Scientist: The target is a phage baseplate plug family protein from Haemophilus, possibly a single domain of it: MQLYKIPLTTDTHQELSISFNGRNIRLVARFNSVGQFWALSIFDLTENKTVIEGMAMVCGVPLAERSPQPYFFWVEDNSGNALDPMFETDFNGRCSLFIGAK

The starting design is a 73-residue minibinder: MKKILEINDGDYKIIAYVYKKDGIVTVRTFVNDKEIQEVSFPDDWEDYPEVGRVYRLKNGDRVYFYAKKEDLQ

Where do they meet?

Colleague: The binder's fourth strand lies along the target's strand at Ile52 to Met55, with a backbone hydrogen bond between binder Ser40 and target Glu53. The binder loop that follows reaches the target's Ala64 to Pro68, and the fifth and sixth strands approach its Asp84. These structures, like every effect on binding we discuss, come from a prediction model, not from experiments. Each variant is compared with the parent, the best design so far, and replaces it only by ranking higher.

Scientist: Take V54T. The binder's Val54, in the fifth strand, only grazes the target's Gly35.

Colleague: That is predicted to be neutral, so the parent stays. The threonine hydrogen-bonds to target Asp84 through both backbone and side chain. On an exposed surface, such bonds may simply replace those made with water.

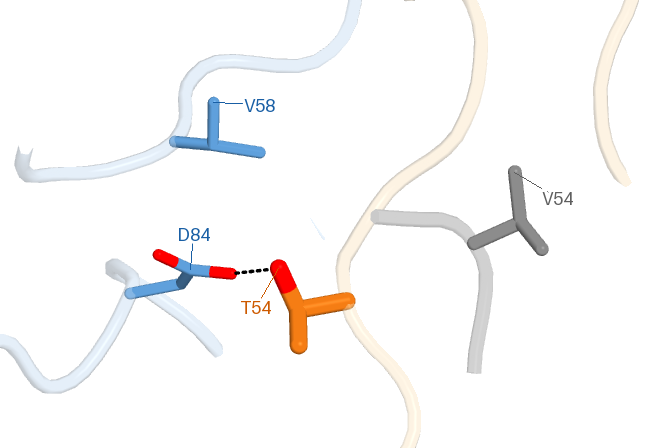
V54T near target Val58 and Asp84, with the old binder laid onto the new pose, the old side chain gray, the new one orange and target residues blue. Dashes in these pictures mark polar contacts in a single prediction; only those that persist from model to model count as bonds in the text.

Scientist: What about W45E with R53L? Binder Trp45 rests against the target's Val51, Ile52, Ala64 and Arg66 to Pro68, and hydrogen-bonds to the Val51 backbone. Binder Arg53 touches target Val58 and forms a salt bridge with Asp84.

Colleague: The variant ranks lower. Glu45 finds no stable partner, Leu53 lies against target Phe37 instead, and binder Glu46 loses its backbone bond to target Arg66. Losing either the broad ring or the positive charge could be responsible.

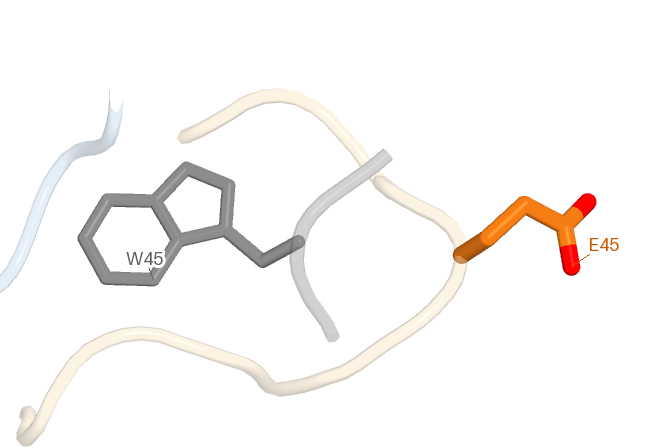
W45E, with the old binder laid onto the new pose and no target residue close enough to draw.

Scientist: And V39Y? Val39, in the binder's fourth strand, sits against target Ile52, Gly54 and Met55.

Colleague: It ranks level with the parent and is not kept. Tyrosine touches only Gly54, so the other contacts seem dispensable here, at least with a large ring in their place.

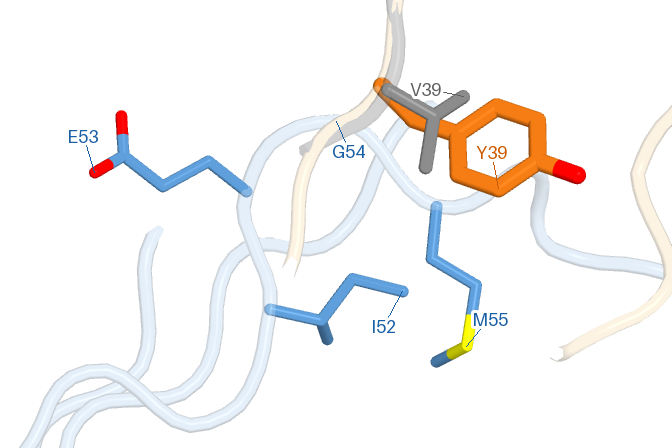
V39Y beside target Ile52, Glu53, Gly54 and Met55.

Scientist: Next door is E38D. The binder's Glu38 hardly reaches target Glu53 and Gly54.

Colleague: By the model, it is no more or less likely to bind, and the parent stands. Aspartate keeps the charge and is just as marginal, so shortening the side chain probably changes little.

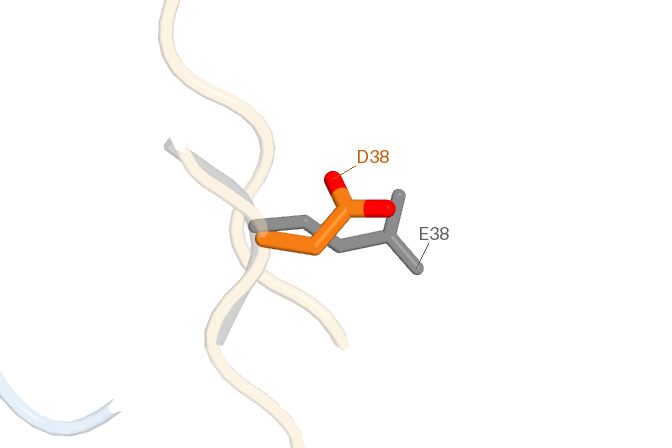
E38D, with no target residue near enough to show.

Scientist: Suppose V39I comes with D47E. Val39 has the contacts we described, and Asp47, in the binder's loop, leans on target Arg66.

Colleague: The pair is predicted to be beneficial, and this variant becomes the parent. Ile39 retains all of valine's partners, while Glu47 adds a salt bridge to Arg66. Binder Tyr55 also now hydrogen-bonds to target Asp84 and lies against it and Met86. Glutamate's longer reach and isoleucine's extra carbon could both help, but neither is tested alone.

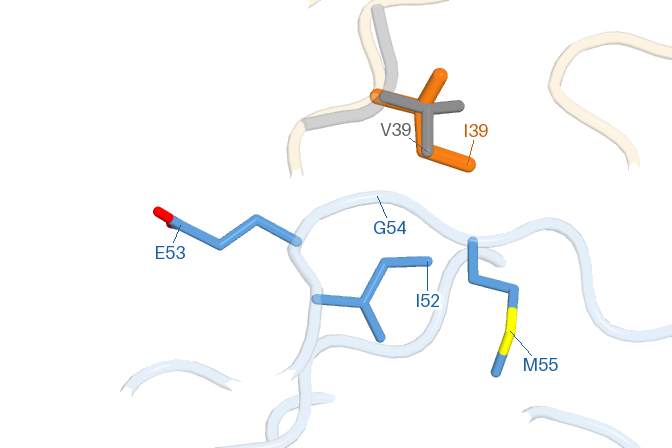
V39I beside target Ile52, Glu53, Gly54 and Met55.

Scientist: What does W45Q do on its own? The binder's tryptophan still spans the target's Val51, Ile52 and the loop around Arg66.

Colleague: This is expected to be a much weaker binder. Glutamine only brushes Arg66 and Pro68, and binder Glu46 loses its backbone bond and packing with Arg66. The indole ring likely does two jobs, covering a partly nonpolar patch and holding the binder's loop in place.

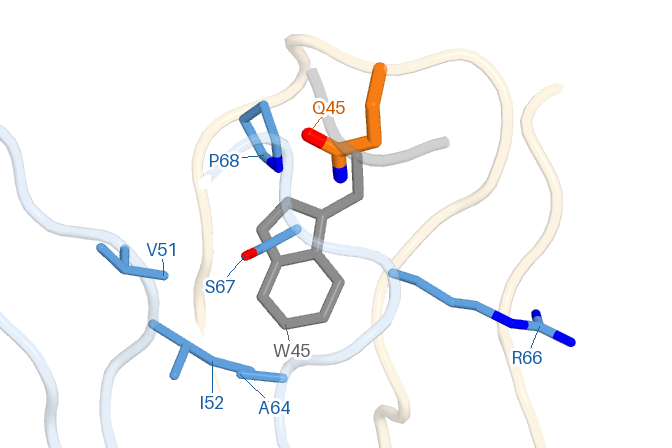
W45Q with target Val51, Ile52, Ala64, Arg66, Ser67 and Pro68.

Scientist: How about S40T with R53E? Binder Ser40 pairs with the backbone of target Glu53, and binder Arg53 contacts target Val58 and Asp84.

Colleague: That combination is predicted to be deleterious. Thr40 keeps the backbone bond, but Glu53 on the binder brings a negative charge close to target Asp84, and binder Tyr55 loses its hold on that aspartate. Repulsion is the likeliest cause, though the threonine may contribute.

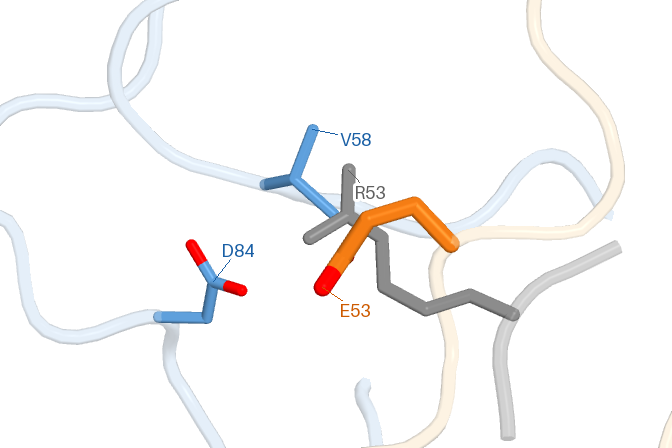
R53E near target Val58 and Asp84.

Scientist: Consider I36Q, Q37F and W45Y together. Binder Ile36 touches target Val34 and bonds through its backbone to Asn32. Binder Gln37 touches target Phe37 and bonds to the Gly54 backbone. Trp45 is as before.

Colleague: The variant ranks far lower, and the pose shifts. Position 36 keeps its contacts, while the new phenylalanine meets target Phe37 but cannot make the hydrogen bond. Tyr45 still bonds to the Val51 backbone, yet no longer packs against Val51, Ile52 or Ala64. A single ring may be too small for this patch, although any of the substitutions could share the blame.

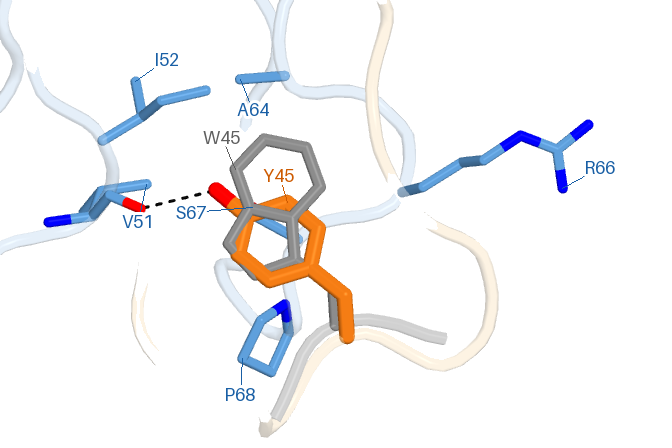
W45Y with target Val51, Ile52, Ala64, Arg66, Ser67 and Pro68.

Scientist: And I39S with F41I? Both binder residues lie against target Ile52, and Ile39 also covers Gly54 and Met55.

Colleague: By the model, that design is much less likely to bind. Ser39 touches only Gly54, Ile41 still reaches Ile52, and the binder shifts, taking its Arg53 off target Val58 and Asp84. Tyr39 had the same reduced contacts without a penalty, so the list of partners cannot be the whole story. Shrinking both side chains perhaps leaves too little nonpolar bulk.

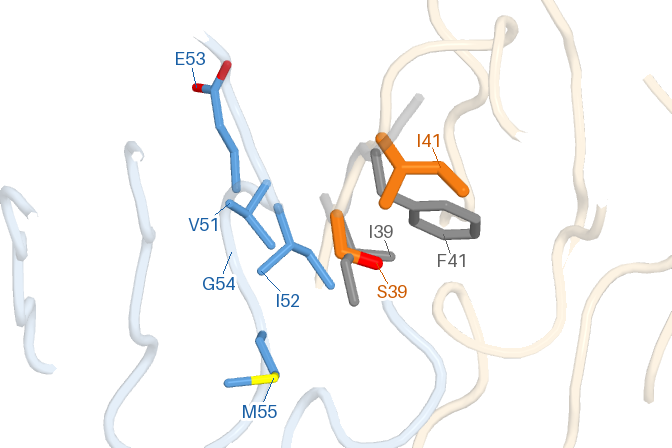
I39S and F41I along the target's strand from Val51 to Met55.

Scientist: What if W45D replaces the binder's tryptophan, which covers target Val51, Ile52 and the Arg66 loop?

Colleague: It is predicted to be strongly deleterious. Aspartate forms a salt bridge with target Lys49 and touches Pro68, but the remaining contacts go, and binder Ile39 slips off target Gly54 and Met55. An exposed ion pair apparently cannot make up for the surface the ring buried.

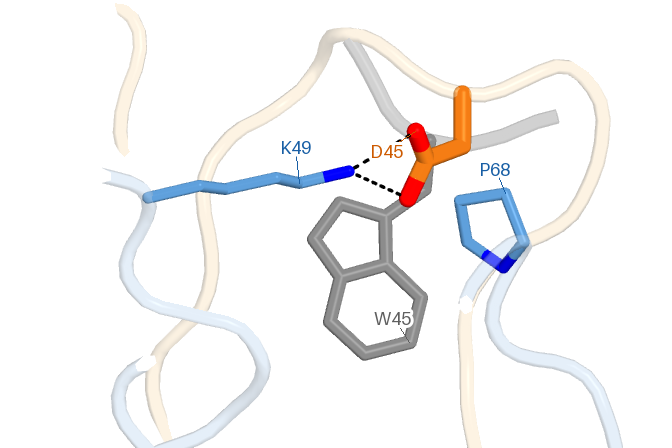
W45D near target Lys49 and Pro68, with the old binder laid onto the new pose.

Scientist: Take E38G with E47K. Binder Glu38 is still at the fringe, while Glu47 packs against target Arg66 and pairs with its charge.

Colleague: A weaker binder is expected. Gly38 remains peripheral. Lys47 still touches Arg66, but the salt bridge is gone, as is the one from binder Glu46. That suggests the arginine prefers acidic neighbours, though glycine could also loosen the binder's strand.

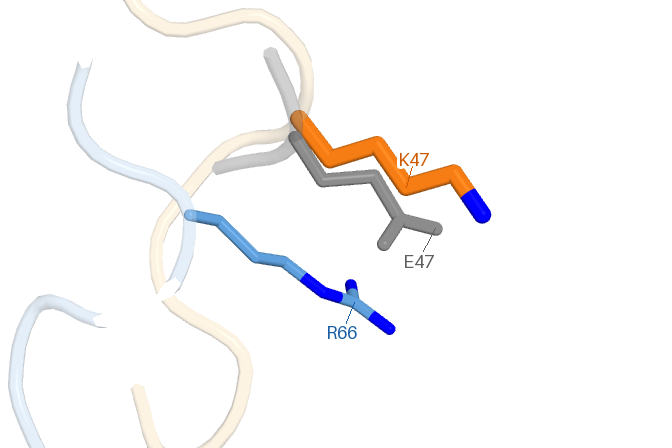
E47K beside target Arg66.

Scientist: What about F41Y alone? The binder's Phe41 rests on target Ile52.

Colleague: It ranks lower. The ring still meets Ile52, but binder Ile39 loses target Gly54, and binder Arg53 loses Val58 and Asp84. The added hydroxyl may fit poorly in these nonpolar surroundings and disturb the packing further along.

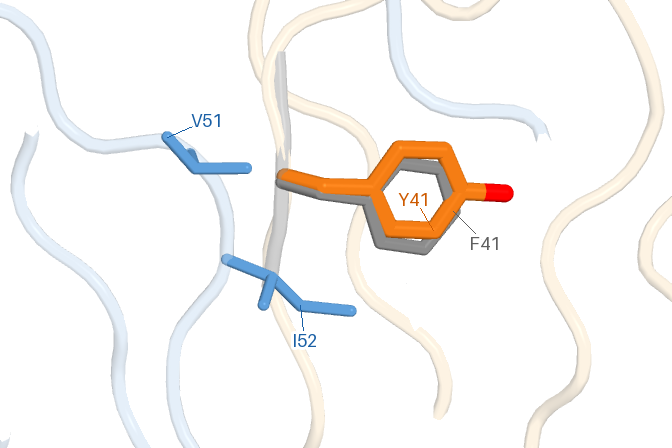
F41Y beside target Val51 and Ile52.

Scientist: And S40L, where the binder's serine makes that backbone bond to target Glu53?

Colleague: The model makes this variant less likely to bind. Leucine keeps the bond and adds packing against Glu53, yet binder Ile39 comes away from target Gly54 and Met55. A bulky side chain here may keep the strands from lying snugly together.

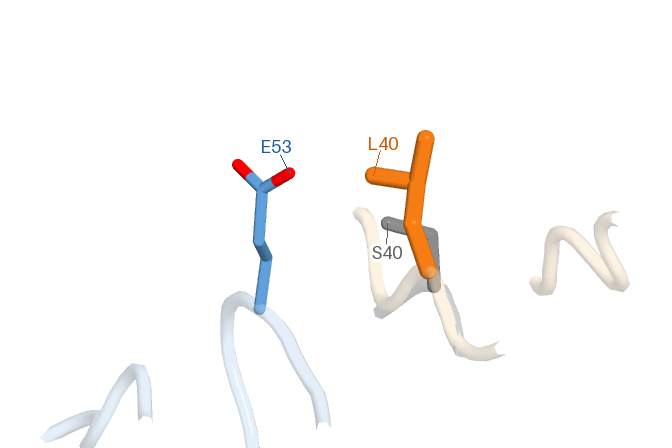
S40L beside target Glu53.

Scientist: Suppose we combine D44Y, P49R and R62H. Binder Asp44 pairs with target Lys49 and touches Pro68, binder Pro49 touches target Ile52, and binder Arg62 pairs with target Asp84.

Colleague: Together they rank far below the parent. Tyr44 keeps only Pro68, and neither Arg49 nor His62 holds a steady contact. Binder Glu46 also loses its backbone bond to target Arg66. Removing an acid and a rigid proline may unsettle the binder's loop, but the effects cannot be separated.

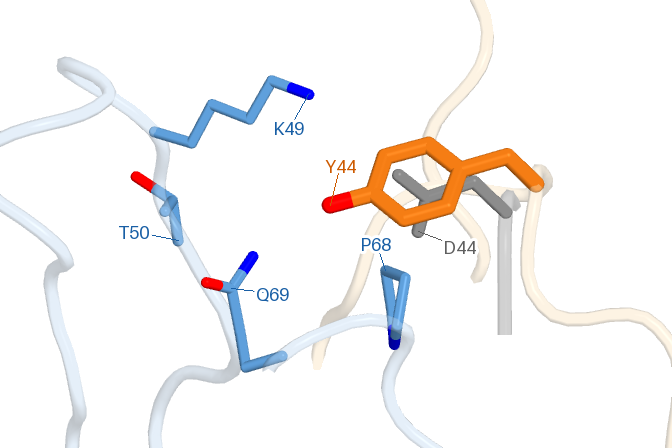
D44Y with target Lys49, Thr50, Pro68 and Gln69.

Scientist: What of F65I, Y66F and L72I? These lie in the binder's sixth strand and the tail beyond it, and none has a stable contact with the target.

Colleague: The variant is expected to be a stronger binder, and it takes over as parent. The new residues make no lasting contact either, so the interface does not explain the gain. An effect on the binder's own packing is possible.

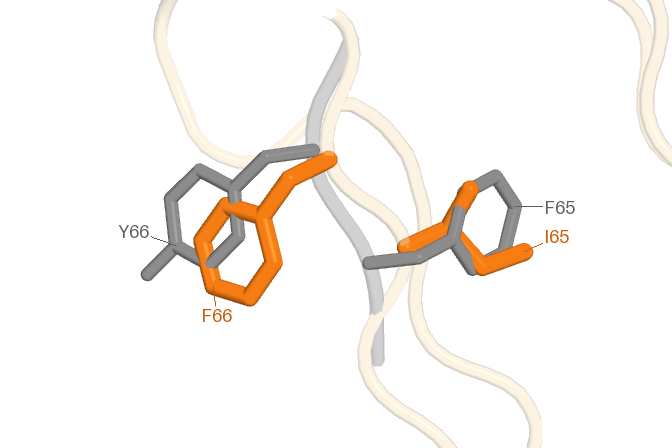
F65I and Y66F, with no target residue close enough to draw.

Scientist: And R62S by itself? Arg62, on the binder's sixth strand, has that salt bridge to target Asp84.

Colleague: It ranks higher and is carried forward as the parent, even though serine has no steady contact with the target. The reason is not evident from the contacts. Binder Arg53 and Tyr55 already engage Asp84, so another long, flexible side chain there may be redundant or crowding.

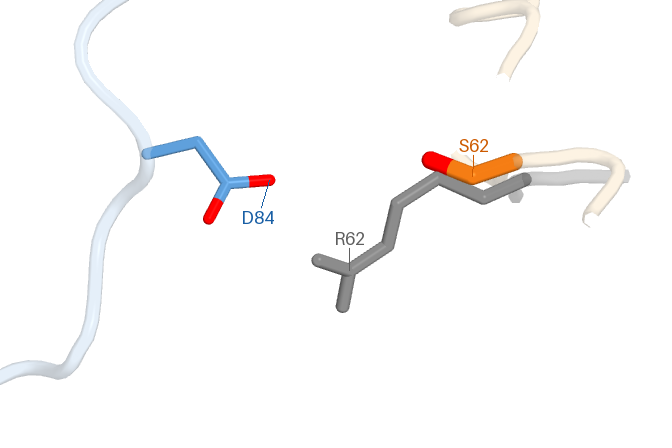
R62S near target Asp84.

Scientist: How about E38A with S40D? Binder Glu38 scarcely touches the target, and Ser40 pairs with the backbone of its Glu53.

Colleague: The prediction is strongly deleterious. Ala38 stays marginal. Asp40 preserves the backbone bond but puts a negative charge beside Glu53, and binder Tyr55 loses target Asp84 and Met86. Repulsion is a plausible cause, though the alanine's share is unknown.

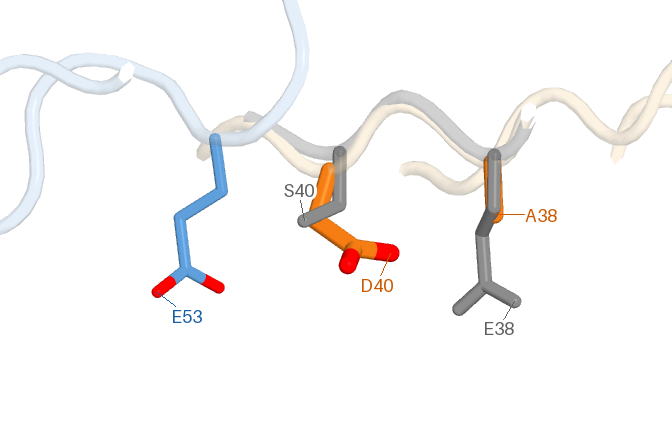
S40D and E38A near target Glu53.

Scientist: And F41M, replacing the binder's ring that sits on target Ile52?

Colleague: That is expected to be a weaker binder, so the parent stays. Methionine still touches Ile52, and the contacts offer no clear explanation. A flexible chain may fill the space less well than a flat, rigid ring.

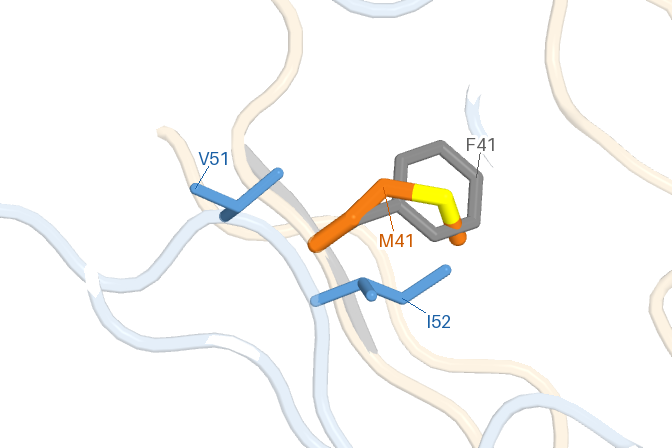
F41M beside target Val51 and Ile52.

Scientist: Which design comes out best overall?

Colleague: The one carrying V39I, D47E, R62S, F65I, Y66F and L72I. It ranks far above the start, and its interface is predicted with confidence: MKKILEINDGDYKIIAYVYKKDGIVTVRTFVNDKEIQEISFPDDWEEYPEVGRVYRLKNGDSVYIFAKKEDIQ

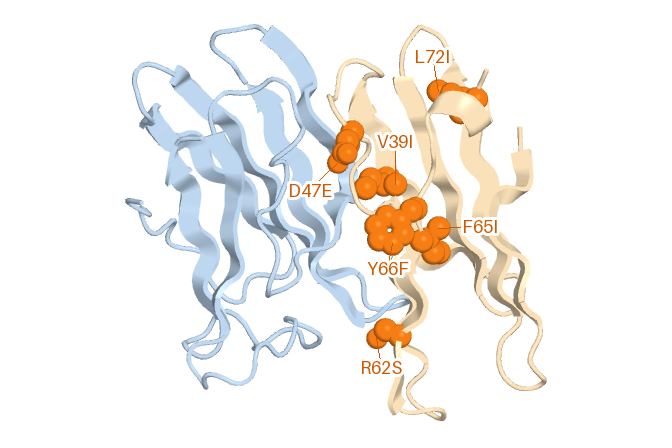
The final complex, with the target pale blue, the binder pale orange and the side chains that differ from the start as orange spheres.

Scientist: So what does this target want from a binder?

Colleague: The predictions favor tryptophan at binder position 45, bridging the target's Val51 and Ile52 and its Arg66 loop. Every variant without it ranks lower. Along the paired strand, they favor a nonpolar residue such as isoleucine at 39, a small uncharged serine at 40 opposite target Glu53, and phenylalanine at 41 against target Ile52.

Around that core, they favor complementary charges: binder Glu46 and Glu47 by target Arg66, binder Asp44 by target Lys49, and binder Arg53, helped by Tyr55, at target Asp84. That evidence is softer, since it comes from combined substitutions and modelled contacts. Position 62 does better with serine than with arginine, so an extra salt bridge is not always a gain.

They argue against smaller or polar replacements at 45, tyrosine or methionine at 41 and leucine at 40. Less certainly, they also discourage acids facing the target's Glu53 or Asp84, and lysine facing its Arg66.